# Side-chain changes in a minibinder against a Bro-N domain-containing protein

The helical site on this Bro-N domain-containing protein from Gammaproteobacteria posed a problem of mixed chemistry. Leucine, isoleucine and alanine side chains lay among charged and polar groups, so a binder had to cover nonpolar surface without cutting charges off from water or from a partner.

The target sequence was: MKSTPTLSFVFEGERVRSLLIDGEPWFVGRDVAQVLGYAKPENAIGRHCKGPLKRGIPTLGGIQEMAVIAERDVYRLIFSSKLPSAERFEEWVVSEVLPSIRKRGIYLEGQQQIRAELLDALAENIREKALPALREFDRRTEHLHWLALNNPQEHERRYQLAVDEVALDYDLPRSLVEALTRHGMSVITAA

The starting design was a helical minibinder of 64 residues: MSKGEEFIMAFILDPETQKEFLSPEAYKEILEWILKQLKKLQETSPDPEEYQELIEQIEALIKQ

All structures were predicted, and every binding outcome was computed from those models rather than measured. Each trial applied its changes to the current lead, the best-ranked binder up to that point.

## Trial 1: Asp14Thr, Leu22Thr and Leu41Tyr

The variant with Asp14Thr, Leu22Thr and Leu41Tyr ranked lower than the starting design. Binder Leu41, in helix 3, had rested against target Leu122 and Asn125, whereas Asp14 in a loop and Leu22 in helix 2 had only grazed the target. The variant could not be placed reliably. A bulkier tyrosine may have fitted poorly at position 41, but its effect was not isolated.

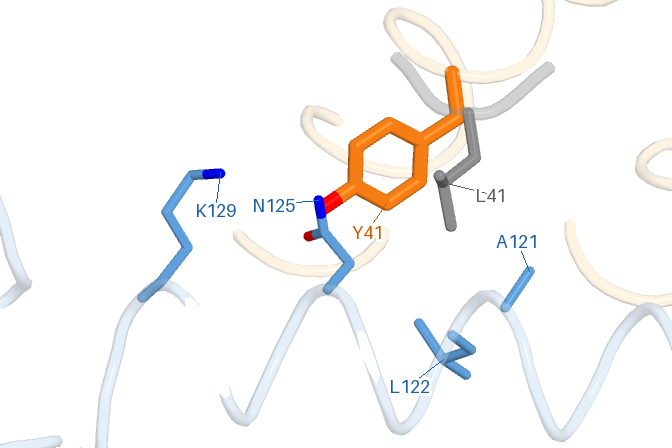
Leu41Tyr is overlaid on the earlier pose near target Leu122 and Asn125, with the old side chain gray, the new one orange and target residues blue. These views use one predicted model apiece and draw its polar contacts as dashes; a bond that most other predictions lack is treated as absent in the text.

## Trial 2: Thr17Gln and Gln37His

Thr17Gln with Gln37His was disfavored by the calculation. Binder Thr17, in helix 2, had brushed target Thr4, and Gln37, in helix 3, had lightly touched target Asn125 and Lys129. No dependable binding pose emerged, and these marginal contacts did not explain why.

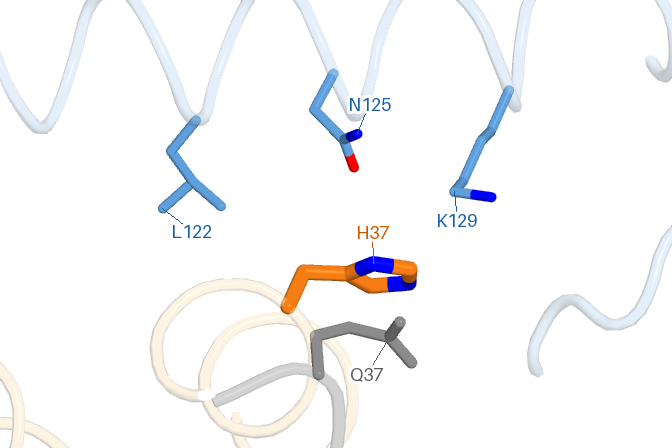
Gln37His is shown with target Leu122, Asn125 and Lys129.

## Trial 3: Glu20Trp and Phe21Ala

The predicted effect of Glu20Trp and Phe21Ala was negative. In binder helix 2, Glu20 had made no consistent contact, and Phe21 had only skimmed target His183. Moving aromatic bulk one position along may have disturbed the helix's packing, although the variant's placement was too uncertain to tell.

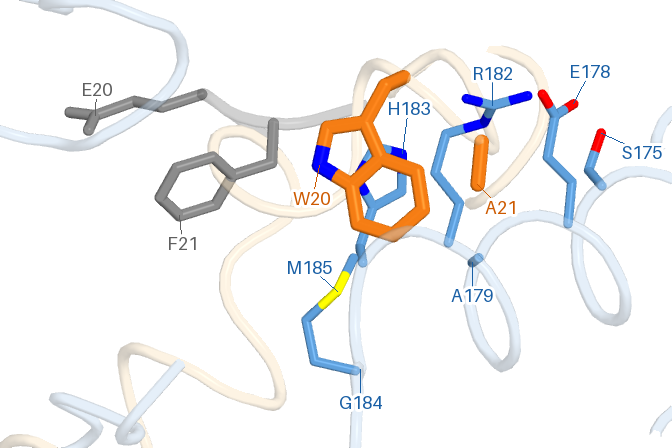
Glu20Trp and Phe21Ala are overlaid on the earlier pose near target Ala179, Arg182 and His183.

## Trial 4: Gly4Met and Glu5Arg

With Gly4Met and Glu5Arg, computed binding went up sharply. In binder helix 1, Gly4 had scarcely reached the target, whereas Met4 packed against target Ala123, Ile126, Arg127 and Ile188. A flexible, nonpolar side chain plausibly filled space that glycine had left empty. Binder Glu5 had contacted target Leu131 and formed a salt bridge with Arg127; Arg5 instead lay against target Leu119 and paired with Asp120.

The binder shifted, and its Phe7 gained contact with target Leu176. Neither change could be credited alone, and both were carried forward in the current lead.

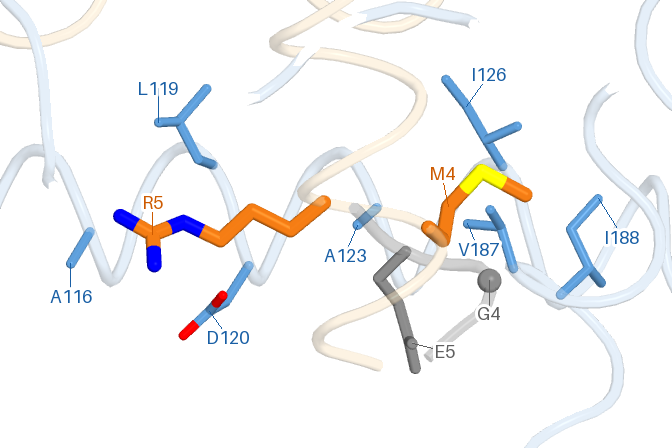
Gly4Met and Glu5Arg are shown with target Leu119, Asp120, Ala123, Ile126 and Ile188.

## Trial 5: Asp14Glu and Gln57His

Adding Asp14Glu and Gln57His gave a design that ranked worse than the current lead. Neither binder position had held a steady contact. Afterwards, Glu14 in the loop grazed target Leu7 and Arg104, and His57 in helix 4 grazed target Ile114. A shift brought binder Ile34 onto target Leu122, but separated binder Phe7 from target Leu176 and broke a hydrogen bond from binder Gln37 to target Lys129. The gains apparently did not cover the losses.

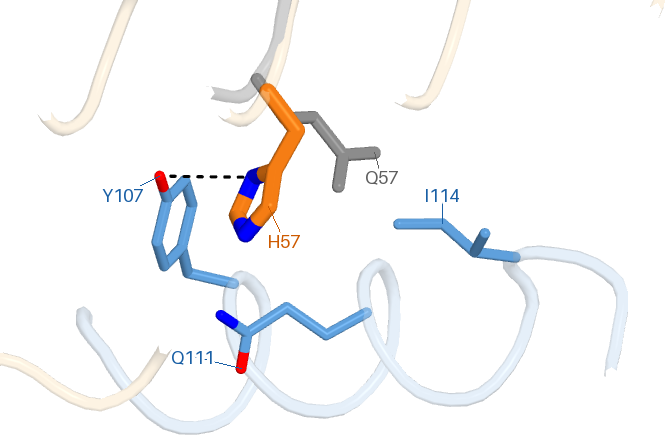
Gln57His is shown near target Tyr107, Gln111 and Ile114, with the old binder overlaid on the new pose.

## Trial 6: Phe7Leu, Asp14Glu and Glu29Ser

The calculation strongly disfavored Phe7Leu, Asp14Glu and Glu29Ser together. Binder Phe7 had covered target Leu176 and Leu180, but the smaller leucine hardly reached Leu180. In helix 3, Ser29 kept the hydrogen bond to target Ser175 while losing the glutamate's packing against Pro173. Binder Glu14 found no stable partner, and Gln37 lost its hydrogen bond as the pose shifted. Shortening two interface side chains probably left nonpolar surface uncovered.

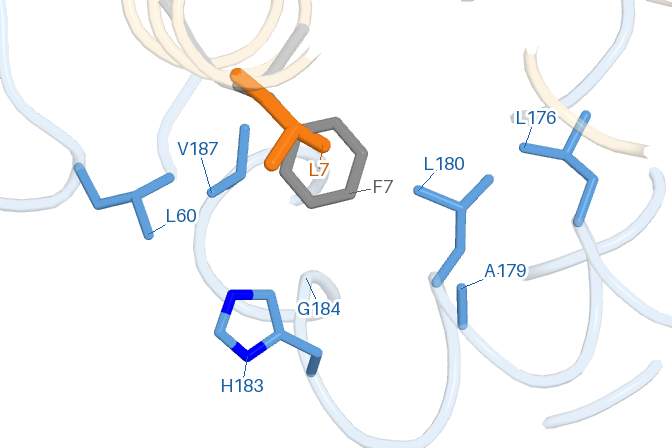
Phe7Leu is shown with target Leu176, Ala179, Leu180 and His183.

## Trial 7: Phe11Tyr and Phe21Leu

Computed binding went down with Phe11Tyr and Phe21Leu. Binder Tyr11 reached target His183, where Phe11 had made no lasting contact, and Leu21 touched that histidine only lightly, as Phe21 had. The binder moved, setting its Ile34 against target Leu122 and its Leu54 against target Leu119. However, binder Phe7 left target Leu176 and the Gln37 hydrogen bond disappeared, suggesting that the added packing was worth less than what it displaced.

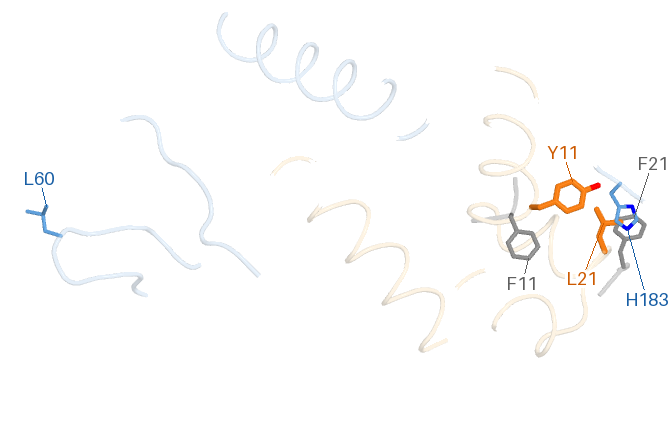
Phe11Tyr and Phe21Leu are shown with target Leu60 and His183.

## Trial 8: Ile12His and Phe21Tyr

Ile12His with Phe21Tyr ranked far lower than the current lead. Binder Ile12, in helix 1, had lacked a steady target contact, and Phe21 had been marginal at target His183, so the contacts did not account for the drop. The variant had no trustworthy pose. One possibility was that the more polar side chains unsettled the binder's own fold.

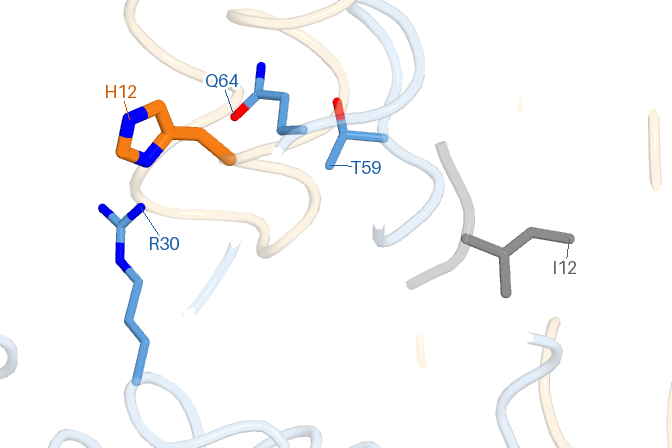
Ile12His is overlaid on the earlier pose near target Arg30, Thr59 and Gln64.

## Trial 9: Glu6Phe and Phe7Ile

Glu6Phe and Phe7Ile had a strongly negative predicted effect. The binder adopted a different pose, in which Phe6 lay against target Arg127; Glu6 had had no regular partner. Binder Ile7 retained none of the packing of Phe7 against target Leu176 and Leu180. Neighboring residues point in different directions around a helix, which may explain why a ring at position 6 did not substitute for one at position 7.

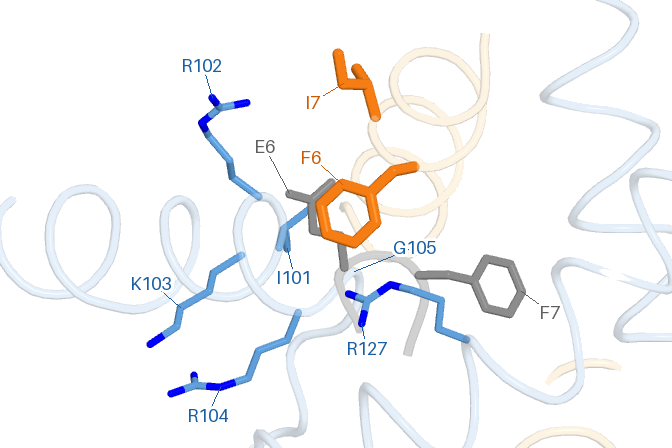
Phe7Ile and Glu6Phe are shown near target Arg104, Gly105 and Arg127, with the old binder overlaid on the new pose.

## Trial 10: Leu22Phe and Gln57Val

The combination of Leu22Phe and Gln57Val ranked worse. Both binder positions gained contact: Phe22 packed against target Ala179 and His183, where Leu22 had just brushed Ala179, and Val57 met target Tyr107, where Gln57 had been unengaged. Yet the pose shifted, again taking binder Phe7 off target Leu176 and removing the Gln37 hydrogen bond. Local gains seemed to have come at the expense of the overall fit.

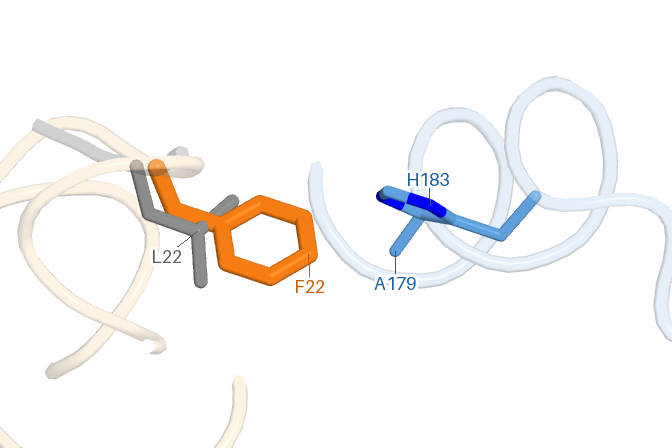
Leu22Phe is shown beside target Ala179 and His183, with the old binder overlaid on the new pose.

## Trial 11: Met4Gln and Glu29Trp

Computed binding went down steeply with Met4Gln and Glu29Trp, and no reliable pose was found. Binder Met4 had occupied the largely nonpolar patch around target Ile126 and Ile188, where a glutamine amide would be costly to bury. Binder Glu29 had packed against target Pro173 and hydrogen-bonded to Ser175, a role that a bulky indole would struggle to fill. Either change, or both, could have been responsible.

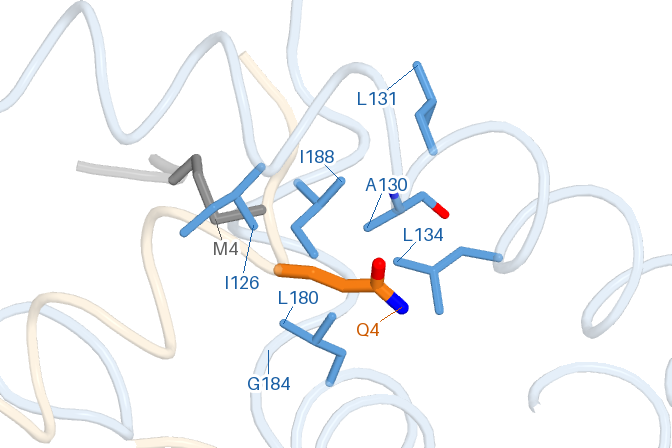
Met4Gln is overlaid on the earlier pose near target Ile126, Leu180 and Ile188.

## Trial 12: Glu6Asp and Glu16Ile

Glu6Asp and Glu16Ile were jointly disfavored by the calculation. Neither glutamate had engaged the target steadily. In a shifted pose, binder Asp6 hydrogen-bonded to target Ser3 and met Pro58 and Ile63, while binder Ile16, in helix 2, met target Val10. Other contacts also formed, but binder Lys3 left target Val187, binder Phe7 traded target Leu176 for Gly184, and the Gln37 hydrogen bond broke. Contacts outside the helical site appeared to be poor replacements for those within it.

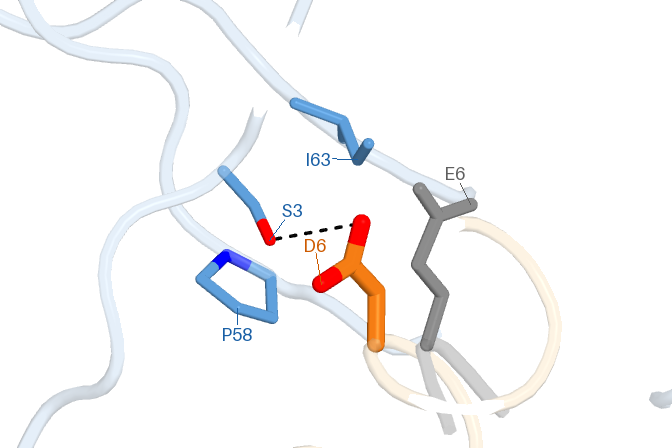
Glu6Asp is shown with target Ser3, Pro58 and Ile63.

## Trial 13: Phe21Arg, Trp33Tyr and Glu43Ala

The predicted effect of Phe21Arg, Trp33Tyr and Glu43Ala was positive. Binder Arg21 packed against target His183 and hydrogen-bonded to its backbone, which the phenylalanine side chain could not do. In helix 3, Tyr33 kept the tryptophan's contacts with target Ile126, Leu172, Pro173 and Leu176, giving up only Lys129. Position 43 stayed out of the interface.

As the pose shifted, binder Phe7, Met9 and Leu22 gained packing against target Ala179, Leu108 and His183, respectively. The Gln37 hydrogen bond was lost here too, so it was evidently not essential. All three changes entered the current lead, with their separate contributions unresolved.

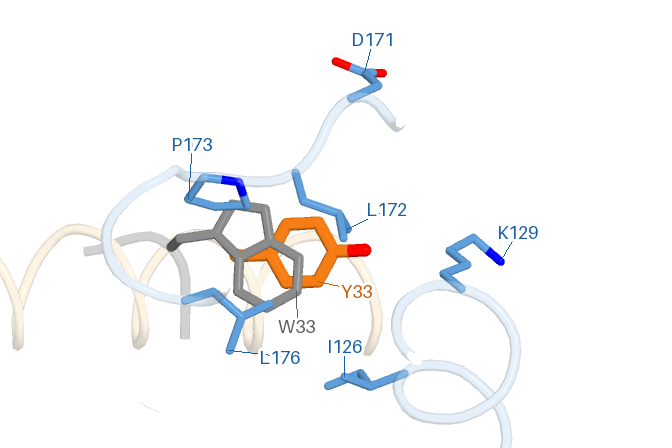
Trp33Tyr is shown with target Ile126, Lys129, Leu172, Pro173 and Leu176.

## Trial 14: Ile8Glu and Arg21Gln

With Ile8Glu and Arg21Gln, the design ranked far worse. Binder Ile8, in helix 1, had sat among target Leu119, Leu122, Ala123 and Ile126. The variant took a different pose, with Glu8 only grazing target Arg127, Met185 and Val187. Binder Gln21 still packed against and hydrogen-bonded to target His183, so the likelier cause was the cost of placing a carboxylate on a nonpolar patch.

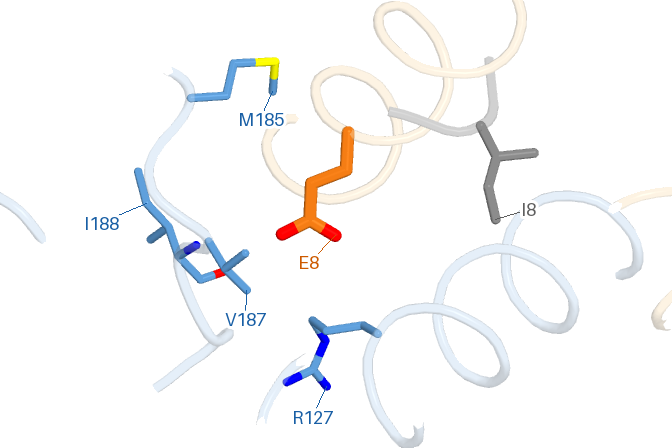
Ile8Glu is shown near target Arg127, Met185 and Val187, with the old binder overlaid on the new pose.

## Trial 15: Phe7Asp and Gln37Asp

Phe7Asp with Gln37Asp was heavily disfavored by the calculation. Binder Phe7 had spanned target Leu176, Ala179, Leu180 and Met185, whereas Asp7 held no steady contact. Binder Gln37 had lain against target Ile126 and Lys129; Asp37 met Leu122 and formed a salt bridge with Lys129. The pose shifted, and binder Met1, Met4 and Ile8 each lost packing. The salt bridge apparently could not offset the loosening of helix 1.

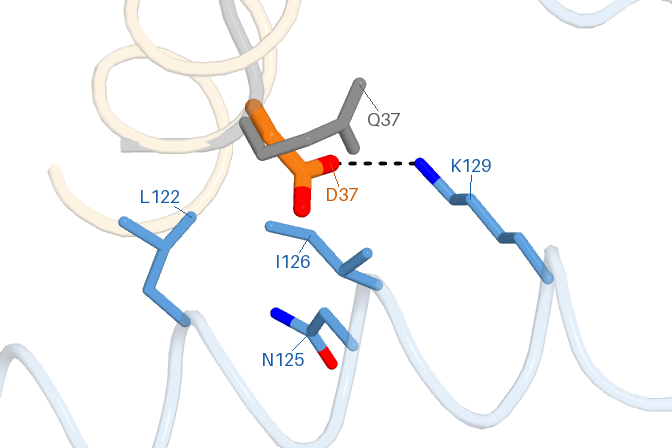
Gln37Asp is shown near target Leu122, Ile126 and Lys129, with the old binder overlaid on the new pose.

## Trial 16: Met9Asp and Leu22Tyr

The variant with Met9Asp and Leu22Tyr ranked higher, and both changes were kept. Binder Met9, in helix 1, had packed against target Leu108 and Leu119, while Asp9 only brushed Leu119. Binder Tyr22 retained the leucine's partners, target Ala179 and His183, perhaps covering them better with its ring.

Elsewhere, binder Arg5 gained a hydrogen bond to the backbone of target Ala116, and binder Glu50 and Leu54 settled against target Ile114 and Leu119, respectively. Binder Met1, Phe7 and Ile8 each gave up some packing. The benefit may have come from this redistribution, but the contacts did not single out a cause.

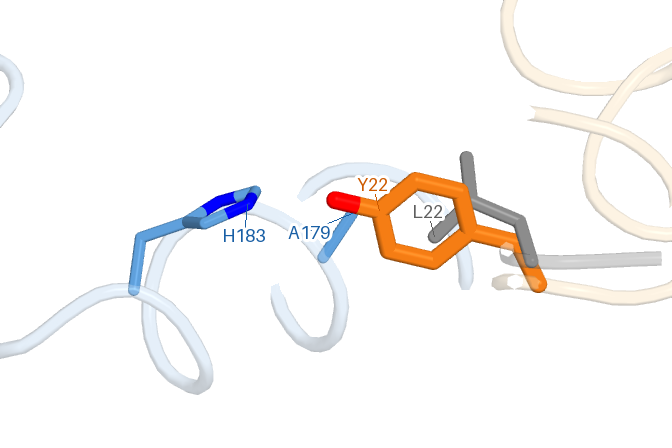
Leu22Tyr is shown with target Ala179 and His183.

## The design with Gly4Met, Glu5Arg, Met9Asp, Phe21Arg, Leu22Tyr, Trp33Tyr and Glu43Ala

The best design overall combined the changes from trials 4, 13 and 16. It ranked far better than the starting design, and its interface was predicted with confidence.

Its sequence was: MSKMREFIDAFILDPETQKERYSPEAYKEILEYILKQLKKLQATSPDPEEYQELIEQIEALIKQ

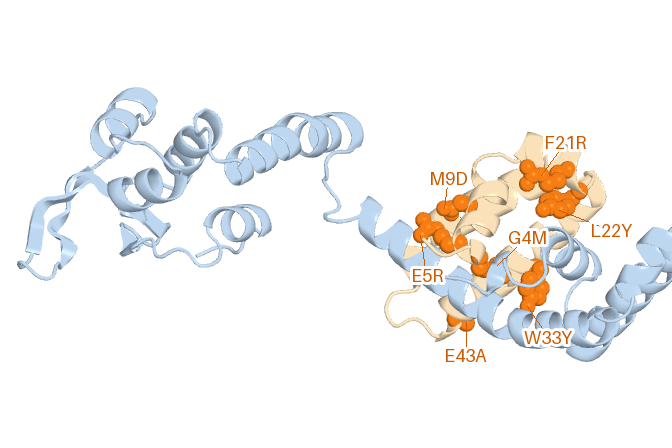
The final complex is shown with the target pale blue, the binder pale orange and the side chains that differ from the start as orange spheres.

## What the predictions favored

The predictions favored a nonpolar face on binder helix 1: methionine at position 4 against target Ile126 and Ile188, phenylalanine at 7 against Leu176 and Leu180, and isoleucine at 8 against Leu122 and Ala123. Beside it, binder Arg5 complemented target Asp120. In helix 3, an aromatic residue at 33 covered target Leu172, Pro173 and Leu176, binder Glu29 hydrogen-bonded to target Ser175, and binder Leu38 and Leu41 covered target Leu122. Binder Tyr22 extended the interface to target Ala179 and His183, while helix 4 added packing against target Ile114, Leu118 and Leu119.

Because changes were always tested in groups, the cautions remained inferences. Every variant that replaced binder Phe7, or put a polar or charged side chain at position 4 or 8, ranked far lower. New peripheral contacts were also disfavored whenever they came with a shift that drew binder Phe7 away from target Leu176. The calculation favored keeping this nonpolar center seated, with charged and hydrogen-bonding groups around its rim.